# An antibody Fv against a phasin domain-containing protein

The target was a phasin domain-containing protein from Gammaproteobacteria, possibly a single domain of it. Its binding site was a helical surface, and the binder was an antibody Fv.

Target sequence: MFEKMMTDMQAMMKPYQENLGGKQFQPISNLMILQAKTLEKLGSEQTRFYTECVEAITKQVENITKTTDKSKLQEAQVNFAQDMQSRVSRLFKTNMDIITEARENATSEVEALKTQAKAKA

Starting design: VH: QVQLQESGPGLVAPSQSLSITCTVSGFSLTKYKVNWVRQPPGKGLEWLGMIKKGGSAAYNSALKSRLSISKDNSKSQVFLKMNSLHTDDTARYYCARQKLSYLDYWGQGTTLTVSS VL: DIVLTQSPASLSASVGETVTITCRASGNILFSLAWYQQKQGKSPQLLVYYAFILEDGVPSRFSGSGSGTQYSLKINSLQPEDFGSYYCQHDDGDALTFGGGTKLEIK

Predicted complex (target, then binder):
């Protein structure tokens, strides 16, 4: 999804970038900034997810090694599975929010490029 | 508390024009898109169009020639205008707030009847 | 232009049963799908977004699934208050599209 959105955006912009100079490129510069910020947000969220999962796994290993009661071990495993599922769902939601917002912002910049092209003609 | 409320004429003759107002509260029209959706009696939902944060509009391509959507940010109002009404335009008309890609708050709707 | 095709158009089930409603897209929508519930005489209400994520306050007996062009809404342990119509919706950035709806009747 994200890679296709970025590829489509680059293909749409290429004729304008190659044929325009100066301040008429402000929407193109904004699209490049948008691309970098979107990649930064996705990368940052992936890193946060990975770090938090490692921490959760570490705590679960401690719980397993310290607990001898079978019913408490089963409860801990269920709670851990639910926690991990929740973390995956939150990452998915966050990634979809980032991509959807980037799509909305990119559409606005493409509309600005079309407006500049029409005014130039 | 987010609210949307539609207000319209209720009954209109064929070939006339419709004007419906959506009054919103609890959010800014500069930060959220607002959509118009209609539902003919006993039928499903049909998207009509939206007003974007910046004030440009997008429309259902099948209805585009008859629709105009605009807003007044200072009055917190979104306007739907539809020309050349047919009896098939009889429906309940909703406005709904868009959060990213889904409609999280809906008005109660206002019924439009197009009848001779 | 994405077209959403819901099936079945209507469905009858007893309280306690599990039902599944499907939404097929004419092209890959990459999880950008929402589900709405509309009780008779009321406005639609958001149930599920991004194909899987339940809106706050929606009971856990509702779940969304799918990928690509095929998506489903599942209602486990059907309750009397689940009676109504269900719609899927896709947003492509410049247009919203609704499925034709599924009317759920409780026996």
């Amino acid at each position: 999804m994200f890679e296709k959105m970025m590829t489509d955006m680059q293909a749409m912009m290429k004729p304008y970038q190659e044929n325009l100079g100066g301040k008429q490129f402000q929407p193109i510069s904004n699209l490049m900034i948008l691309q970098a910020k979107t990649l930064e947000k996705l990368g940052s969220e992936q890193t946060r997810f990975y770090t938090e999962c490692v921490e959760a796994i570490t705590k679960q290993v401690e719980n397993i090694t310290k607990t001898t009661d079978k019913s408490k071990l089963q409860e801990a495993q269920v709670n851990f599975a639910q926690d991990m599922q929740s973390r995956v769902s939150r990452l998915f939601k966050t990634n979809m929010d980032i991509i959807t917002e980037a799509r909305e912002n990119a559409t606005s910049e493409v509309e600005a490029l079309k407006t500049q092209a029409k005014a130039k003609a | 508390q987010v609210q949307l409320q539609e207000s319209g004429p209720g009954l209109v003759a064929p070939s006339q024009s419709l004007s419906i107002t959506c009054t919103v509260s609890g959010f800014s029209l500069t930060k959220y898109k607002v959509n118009w959706v209609r539902q003919p009696p006993g039928k499903g939902l049909e998207w009509l169009g939206m007003i974007k944060k910046g004030g440009s509009a997008a429309y259902n391509s099948a209805l585009k020639s008859r629709l105009s959507i605009s807003k007044d940010n200072s009055k917190s109002q979104v306007f739907l205008k539809m020309n050349s009404l047919h009896t098939d335009d009889t429906a309940r008309y909703y406005c709904a707030r868009q959060k990213l890609s889904y409609l999280d708050y809906w008005g109660q709707g206002t019924t439009l009847t197009v009848s001779s | 232009d994405i077209v959403l095709t819901q099936s079945p158009a209507s469905l009858s089930a007893s309280v306690g049963e599990t039902v599944t409603i499907t939404c097929r897209a004419s092209g890959n929508i990459l999880f950008s799908l929402a589900w709405y519930q509309q009780k008779q005489g009321k406005s639609p209400q958001l149930l599920v977004y991004y194909a899987f994520i339940l809106e706050d306050g929606v009971p856990s007996r509702f779940s969304g699934s799918g990928s690509g062009t095929q998506y489903s809404l599942k209602i486990n342990s059907l309750q009397p208050e689940d009676f109504g119509s269900y719609y899927c919706q896709h947003d492509d950035g410049d247009a919203l599209t609704f499925g034709g709806g599924t009317k759920l009747e409780i026996k």

Residues are numbered sequentially along each chain, not by an antibody scheme. The site ran from target S89 to E111, with hydrophobic F92 and M96 near one end and charged R103, E104 and E111 toward the other. All structures and effects on binding were computed, so they are plausible estimates and not measurements. Each candidate was made from, and compared with, the best design so far, called the template.

## The heavy-chain loops and the center of the site

The first candidate combined heavy-chain L100K and S101T. The leucine had rested against target D97, T100 and E101, while the serine grazed T100 and R103. The variant was predicted to associate more readily than the starting design and became the template. The lysine kept the contacts with target D97 and T100, the threonine remained peripheral, and heavy-chain K33 lost its salt bridge to target E104. A positive charge may have suited this acidic stretch, although the contacts alone did not explain the gain.

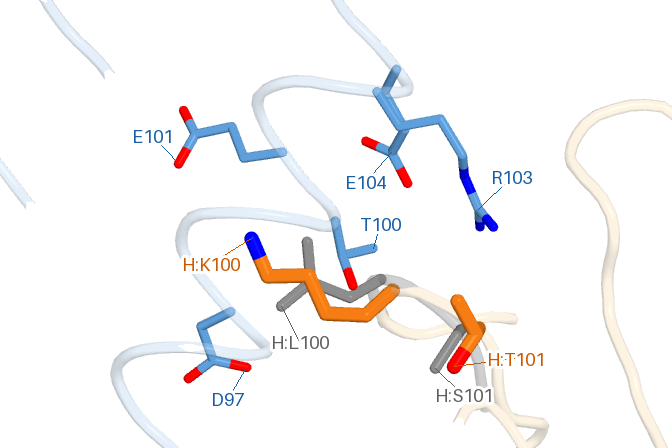
Heavy-chain L100K and S101T near target D97, T100 and E101, with old side chains gray, new ones orange and target residues blue. Each close-up shows one of several predicted models, with close polar atoms joined by dashes; the text goes by what most predictions agree on, which may be fewer bonds.

Next came heavy-chain K33R with light-chain Y50H. The lysine lay at the edge of target E104, whereas the tyrosine packed against F92, K93, M96 and D97 and hydrogen-bonded to D97. With these changes, the modelled binder held the target far less firmly, and the template was kept. No reliable pose emerged. The smaller histidine may have failed to replace the tyrosine's broad contact, but the arginine could also have contributed.

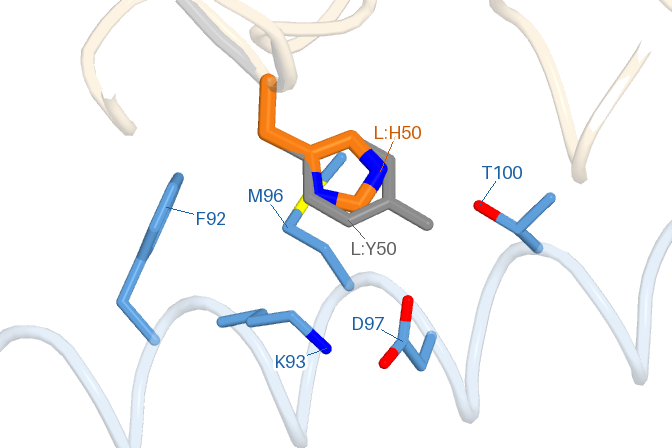
Light-chain Y50H, laid onto the template's pose, beside target F92, K93, M96 and D97.

## Light-chain contacts along the helix

The third candidate carried light-chain I53M, D92S and G93V. The isoleucine had contacted target F92 and K93, and the other two residues only brushed R103. The predicted effect was to improve binding, and all three changes were carried forward. Methionine kept the isoleucine's partners and serine stayed marginal, while valine settled against target R103 and T107. Heavy-chain K33 regained its salt bridge, and heavy-chain T101 packed against target T100. The valine's added surface was a plausible cause, though it was not isolated.

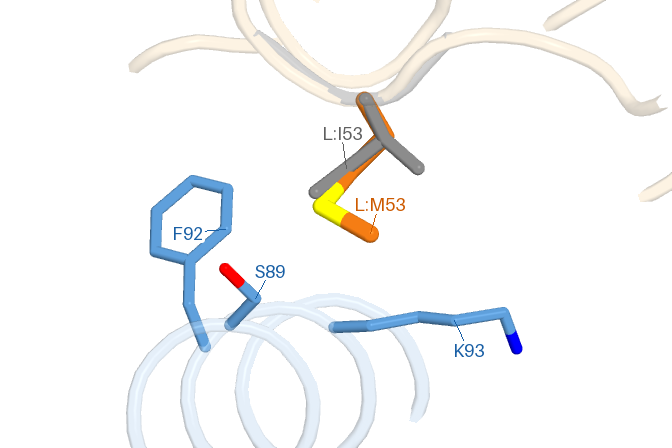
Light-chain I53M near target S89, F92 and K93, with the old binder laid onto the new pose.

Light-chain S32V and D94L followed. The serine had lightly touched target M96 and R103, and the aspartate sat near E111. The computed hold became tighter, making this candidate the template. Leucine met target T107, and valine skimmed M96, T100 and R103. Light-chain Y50 gained a hydrogen bond to target T100, light-chain V93 reached target E104, and light-chain D91 recovered a salt bridge to target R103 seen in the starting design. Relief of repulsion between neighboring carboxylates may have helped, alongside the extra packing.

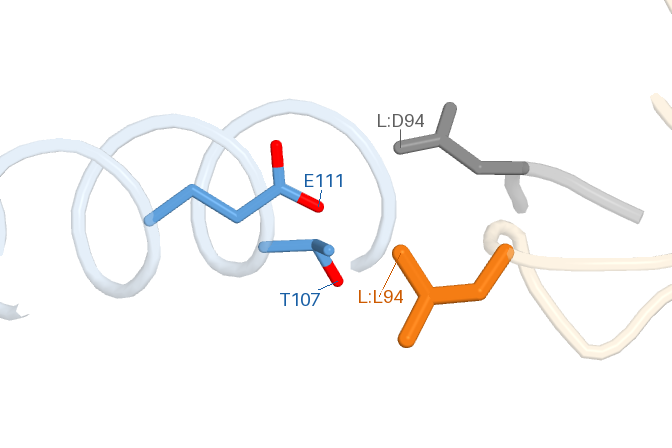
Light-chain D94L beside target T107 and E111.

## Light-chain CDR1 and the aromatic patch

The fifth candidate paired light-chain L30F and L96I. The first leucine had grazed target M96, and the second had no persistent contact. Predicted binding moved neither up nor down, so the template stayed. Phenylalanine reached target D8, A11 and M12, while isoleucine made no steady contact. Packing outside the main site apparently added little.

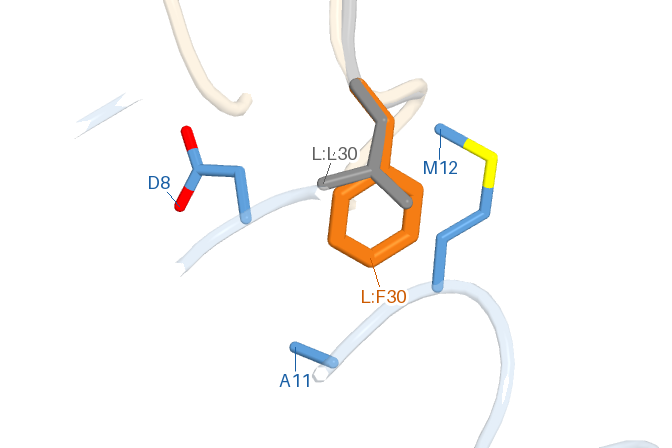
Light-chain L30F near target D8, A11 and M12, with the old binder laid onto the new pose.

Light-chain Y50L and F52Y altered the tyrosine hydrogen-bonded to target D97 and T100 and a phenylalanine resting on F92. Next to the template, this variant was predicted to bind far worse and was dropped. It could not be placed with confidence. Leucine lacks both the ring and the hydroxyl of tyrosine, a likely liability, although the accompanying change could not be excluded.

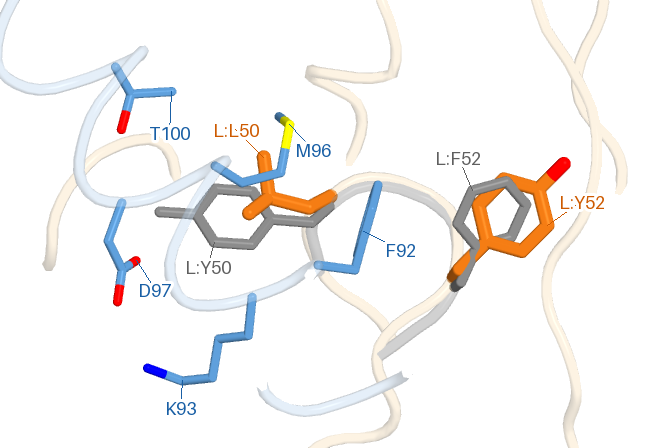
Light-chain Y50L and F52Y, laid onto the template's pose, near target F92, M96, D97 and T100.

Heavy-chain Y102Q, at a position without stable contact, was then joined to light-chain L30F, at the fringe of target M96. The variant was expected to associate about as readily as the template, which remained in place. Glutamine found no lasting partner, and phenylalanine again met target D8, A11 and M12 without evident benefit.

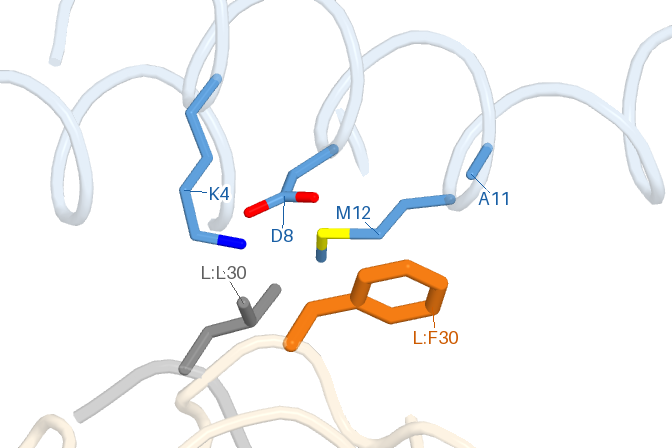
Light-chain L30F beside target K4, D8, A11 and M12.

The eighth candidate combined light-chain L30F with F31Y, replacing the same leucine and a ring that lay against target F92 and M96. The modelled binder held the target about as firmly and was not adopted. Phenylalanine touched target D8, while tyrosine retained F92 and M96, added K4 and M5, and hydrogen-bonded to K4. Light-chain Y50 lost its bond to target T100. These differences either offset one another or mattered little.

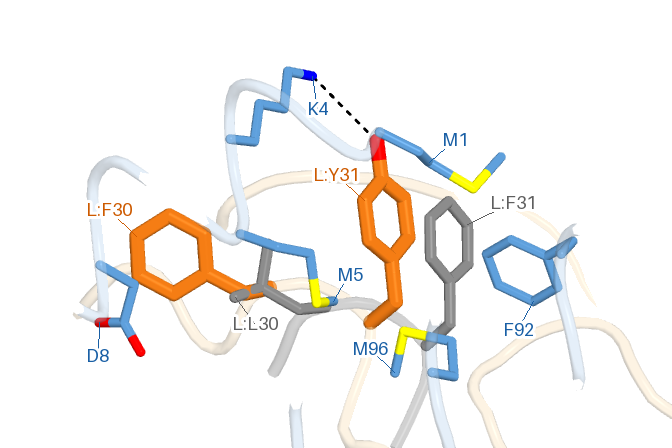
Light-chain F31Y and L30F among target K4, M5, D8, F92 and M96.

## Light-chain CDR3 and its neighbors

Light-chain Y50M and S92P replaced the tyrosine spanning target F92 to T100 and a serine bordering R103. The predicted effect was to reduce binding sharply, and the template stood. Again no dependable pose was found. Proline may have distorted its loop, but losing light-chain Y50 was common to all three large declines, suggesting that it anchored the interface.

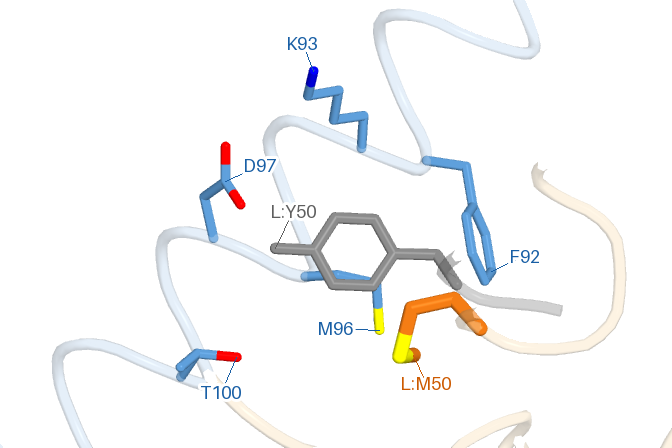
Light-chain Y50M with target F92, K93, M96, D97 and T100.

The tenth candidate carried light-chain L30V, V93S and L94Y. The first position had grazed target M96, the second had covered R103, E104 and T107, and the third had met T107. The computed hold was neither tighter nor looser, leaving the template unchanged. Valine reached target D8 and M12, serine hydrogen-bonded to T107, and tyrosine hydrogen-bonded to E104 and S108. The new bonds may only have repaid the cost of removing water from polar groups.

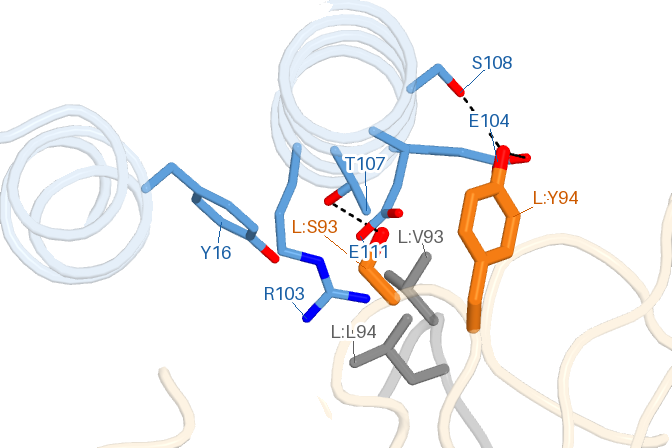
Light-chain V93S and L94Y near target R103, E104, T107 and S108.

Light-chain Y49W and D91S changed a framework tyrosine lying against target K93 and an aspartate that held R103 through a salt bridge and a backbone hydrogen bond. Predicted binding moved downward, and neither change was kept. Tryptophan still touched target K93, but serine made no steady contact. Light-chain Y50 lost its packing on target K93, while heavy-chain K100 formed a salt bridge to target D97 and approached the like-charged K93. Either releasing target R103 or rearranging around the bulkier ring could have explained the decline.

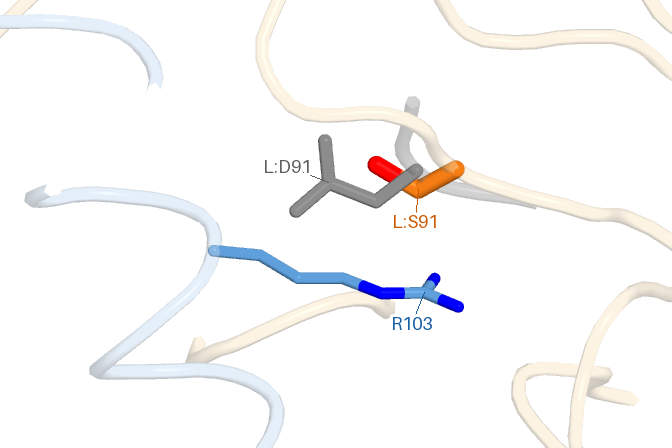
Light-chain D91S beside target R103.

The twelfth candidate introduced light-chain L30D, F31G and F52I. The leucine had skirted target M96, both rings had contacted F92, and the first ring also met M96. The variant was predicted to bind about as well as the template, which was retained. Aspartate and glycine only brushed target M96, isoleucine kept F92, and light-chain Y50 lost its packing on target K93 and its bond to T100. Neither phenylalanine therefore appeared essential.

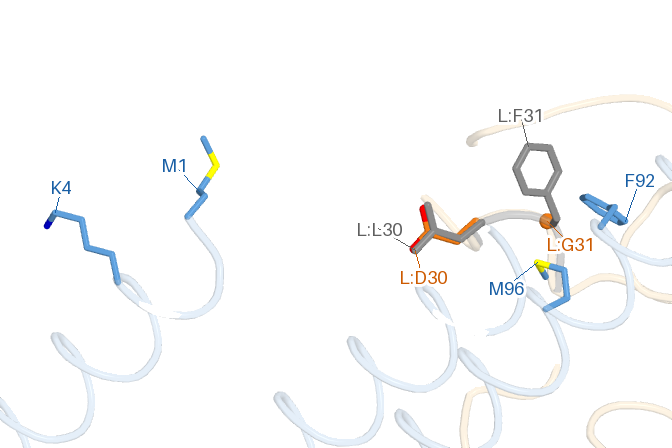
Light-chain F31G and L30D near target M1, K4, F92 and M96.

Light-chain L30Q and V93T replaced the leucine beside target M96 and the valine on R103, E104 and T107. This candidate was expected to associate as readily as the template and was set aside. Glutamine stayed marginal, and threonine kept target E104 and T107, probably because its shape resembles valine's. The light-chain D91 salt bridge and the packing of light-chain L94 disappeared without apparent cost.

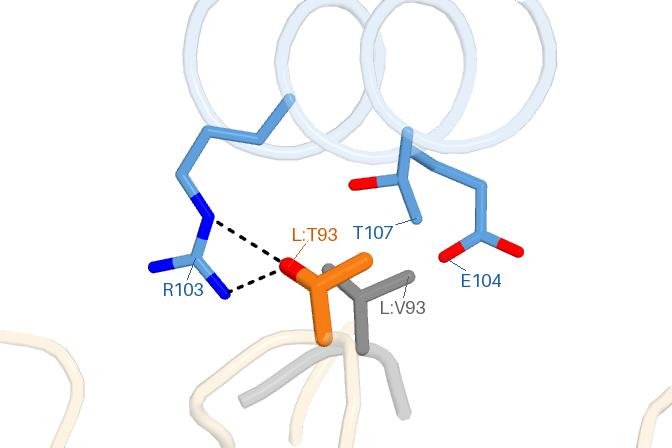
Light-chain V93T with target R103, E104 and T107.

Light-chain V32S and V93G restored two starting residues. The first valine had skimmed target M96, T100 and R103, and the second had packed against R103, E104 and T107. The modelled binder held the target less firmly, so both valines stayed. Serine and glycine made only glancing contacts, and light-chain Y50 lost its bond to target T100. Because that bond had been dispensable elsewhere, reduced packing was the likelier cause, though the two changes were not separated.

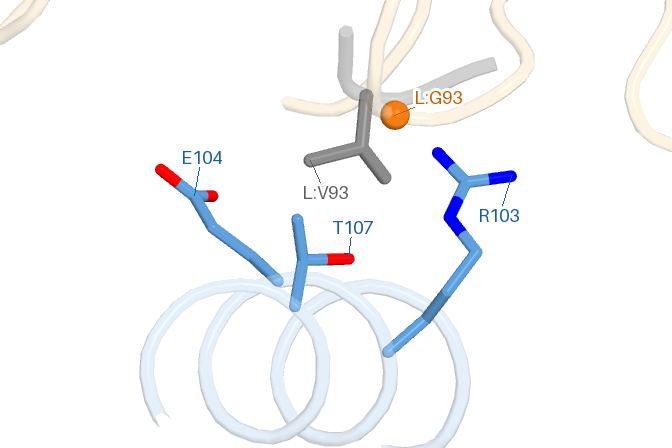
Light-chain V93G with target R103, E104 and T107.

Light-chain L30F and S92D altered residues at the margins of target M96 and R103, respectively. They did essentially nothing to predicted binding and were not adopted. Phenylalanine again met target D8, A11 and M12, and aspartate only grazed Y16 and R103, apparently too loosely for its charge to matter.

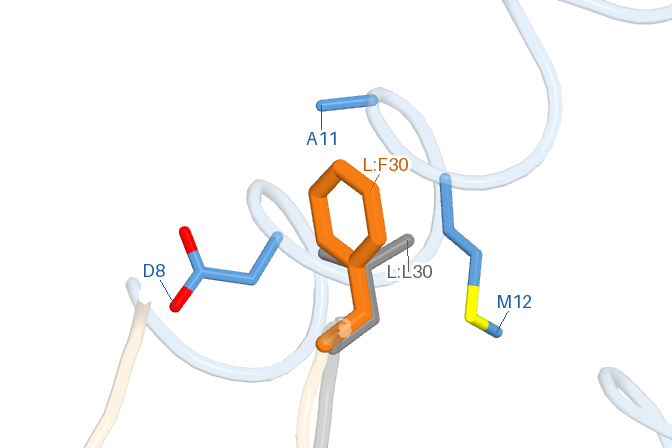
Light-chain L30F near target D8, A11 and M12, with the old binder laid onto the new pose.

## The whole interface

The best design was the fourth candidate, carrying heavy-chain L100K and S101T and light-chain S32V, I53M, D92S, G93V and D94L. It was predicted to bind far better than the starting design, with a confidently modelled interface.

Final design: VH: QVQLQESGPGLVAPSQSLSITCTVSGFSLTKYKVNWVRQPPGKGLEWLGMIKKGGSAAYNSALKSRLSISKDNSKSQVFLKMNSLHTDDTARYYCARQKKTYLDYWGQGTTLTVSS VL: DIVLTQSPASLSASVGETVTITCRASGNILFVLAWYQQKQGKSPQLLVYYAFMLEDGVPSRFSGSGSGTQYSLKINSLQPEDFGSYYCQHDSVLALTFGGGTKLEIK

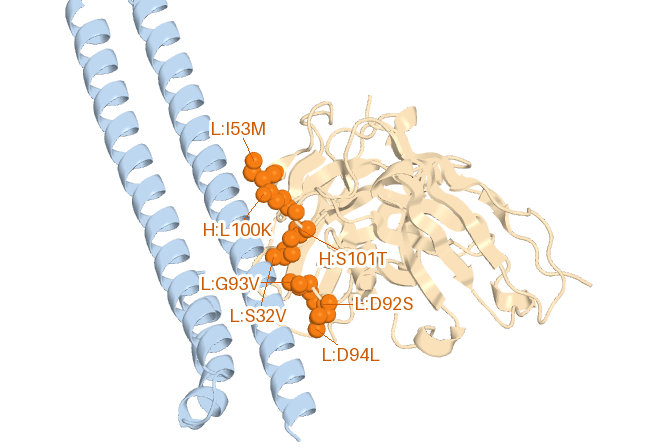
The final complex, with the target pale blue, the binder pale orange and side chains that differ from the start as orange spheres.

The predictions most clearly favored keeping light-chain Y50, with its ring against target F92, K93 and M96 and its hydroxyl available to D97 and T100. Farther along the helix, they favored light-chain D91 facing target R103, although the salt bridge itself was dispensable. They also favored valine at light-chain 32, a small side chain such as valine, threonine or serine at light-chain 93, and an uncharged residue at light-chain 94. Heavy-chain K33, K100 and T101 completed the preferred interface at target E104, D97 and T100, respectively.

Because changes always came in groups, these assignments remained inferences. The predictions argued against replacing light-chain Y50, leaving glycine at light-chain 93 or placing an acid near target E111, and they showed no gain from extra contacts with the target's N-terminal segment.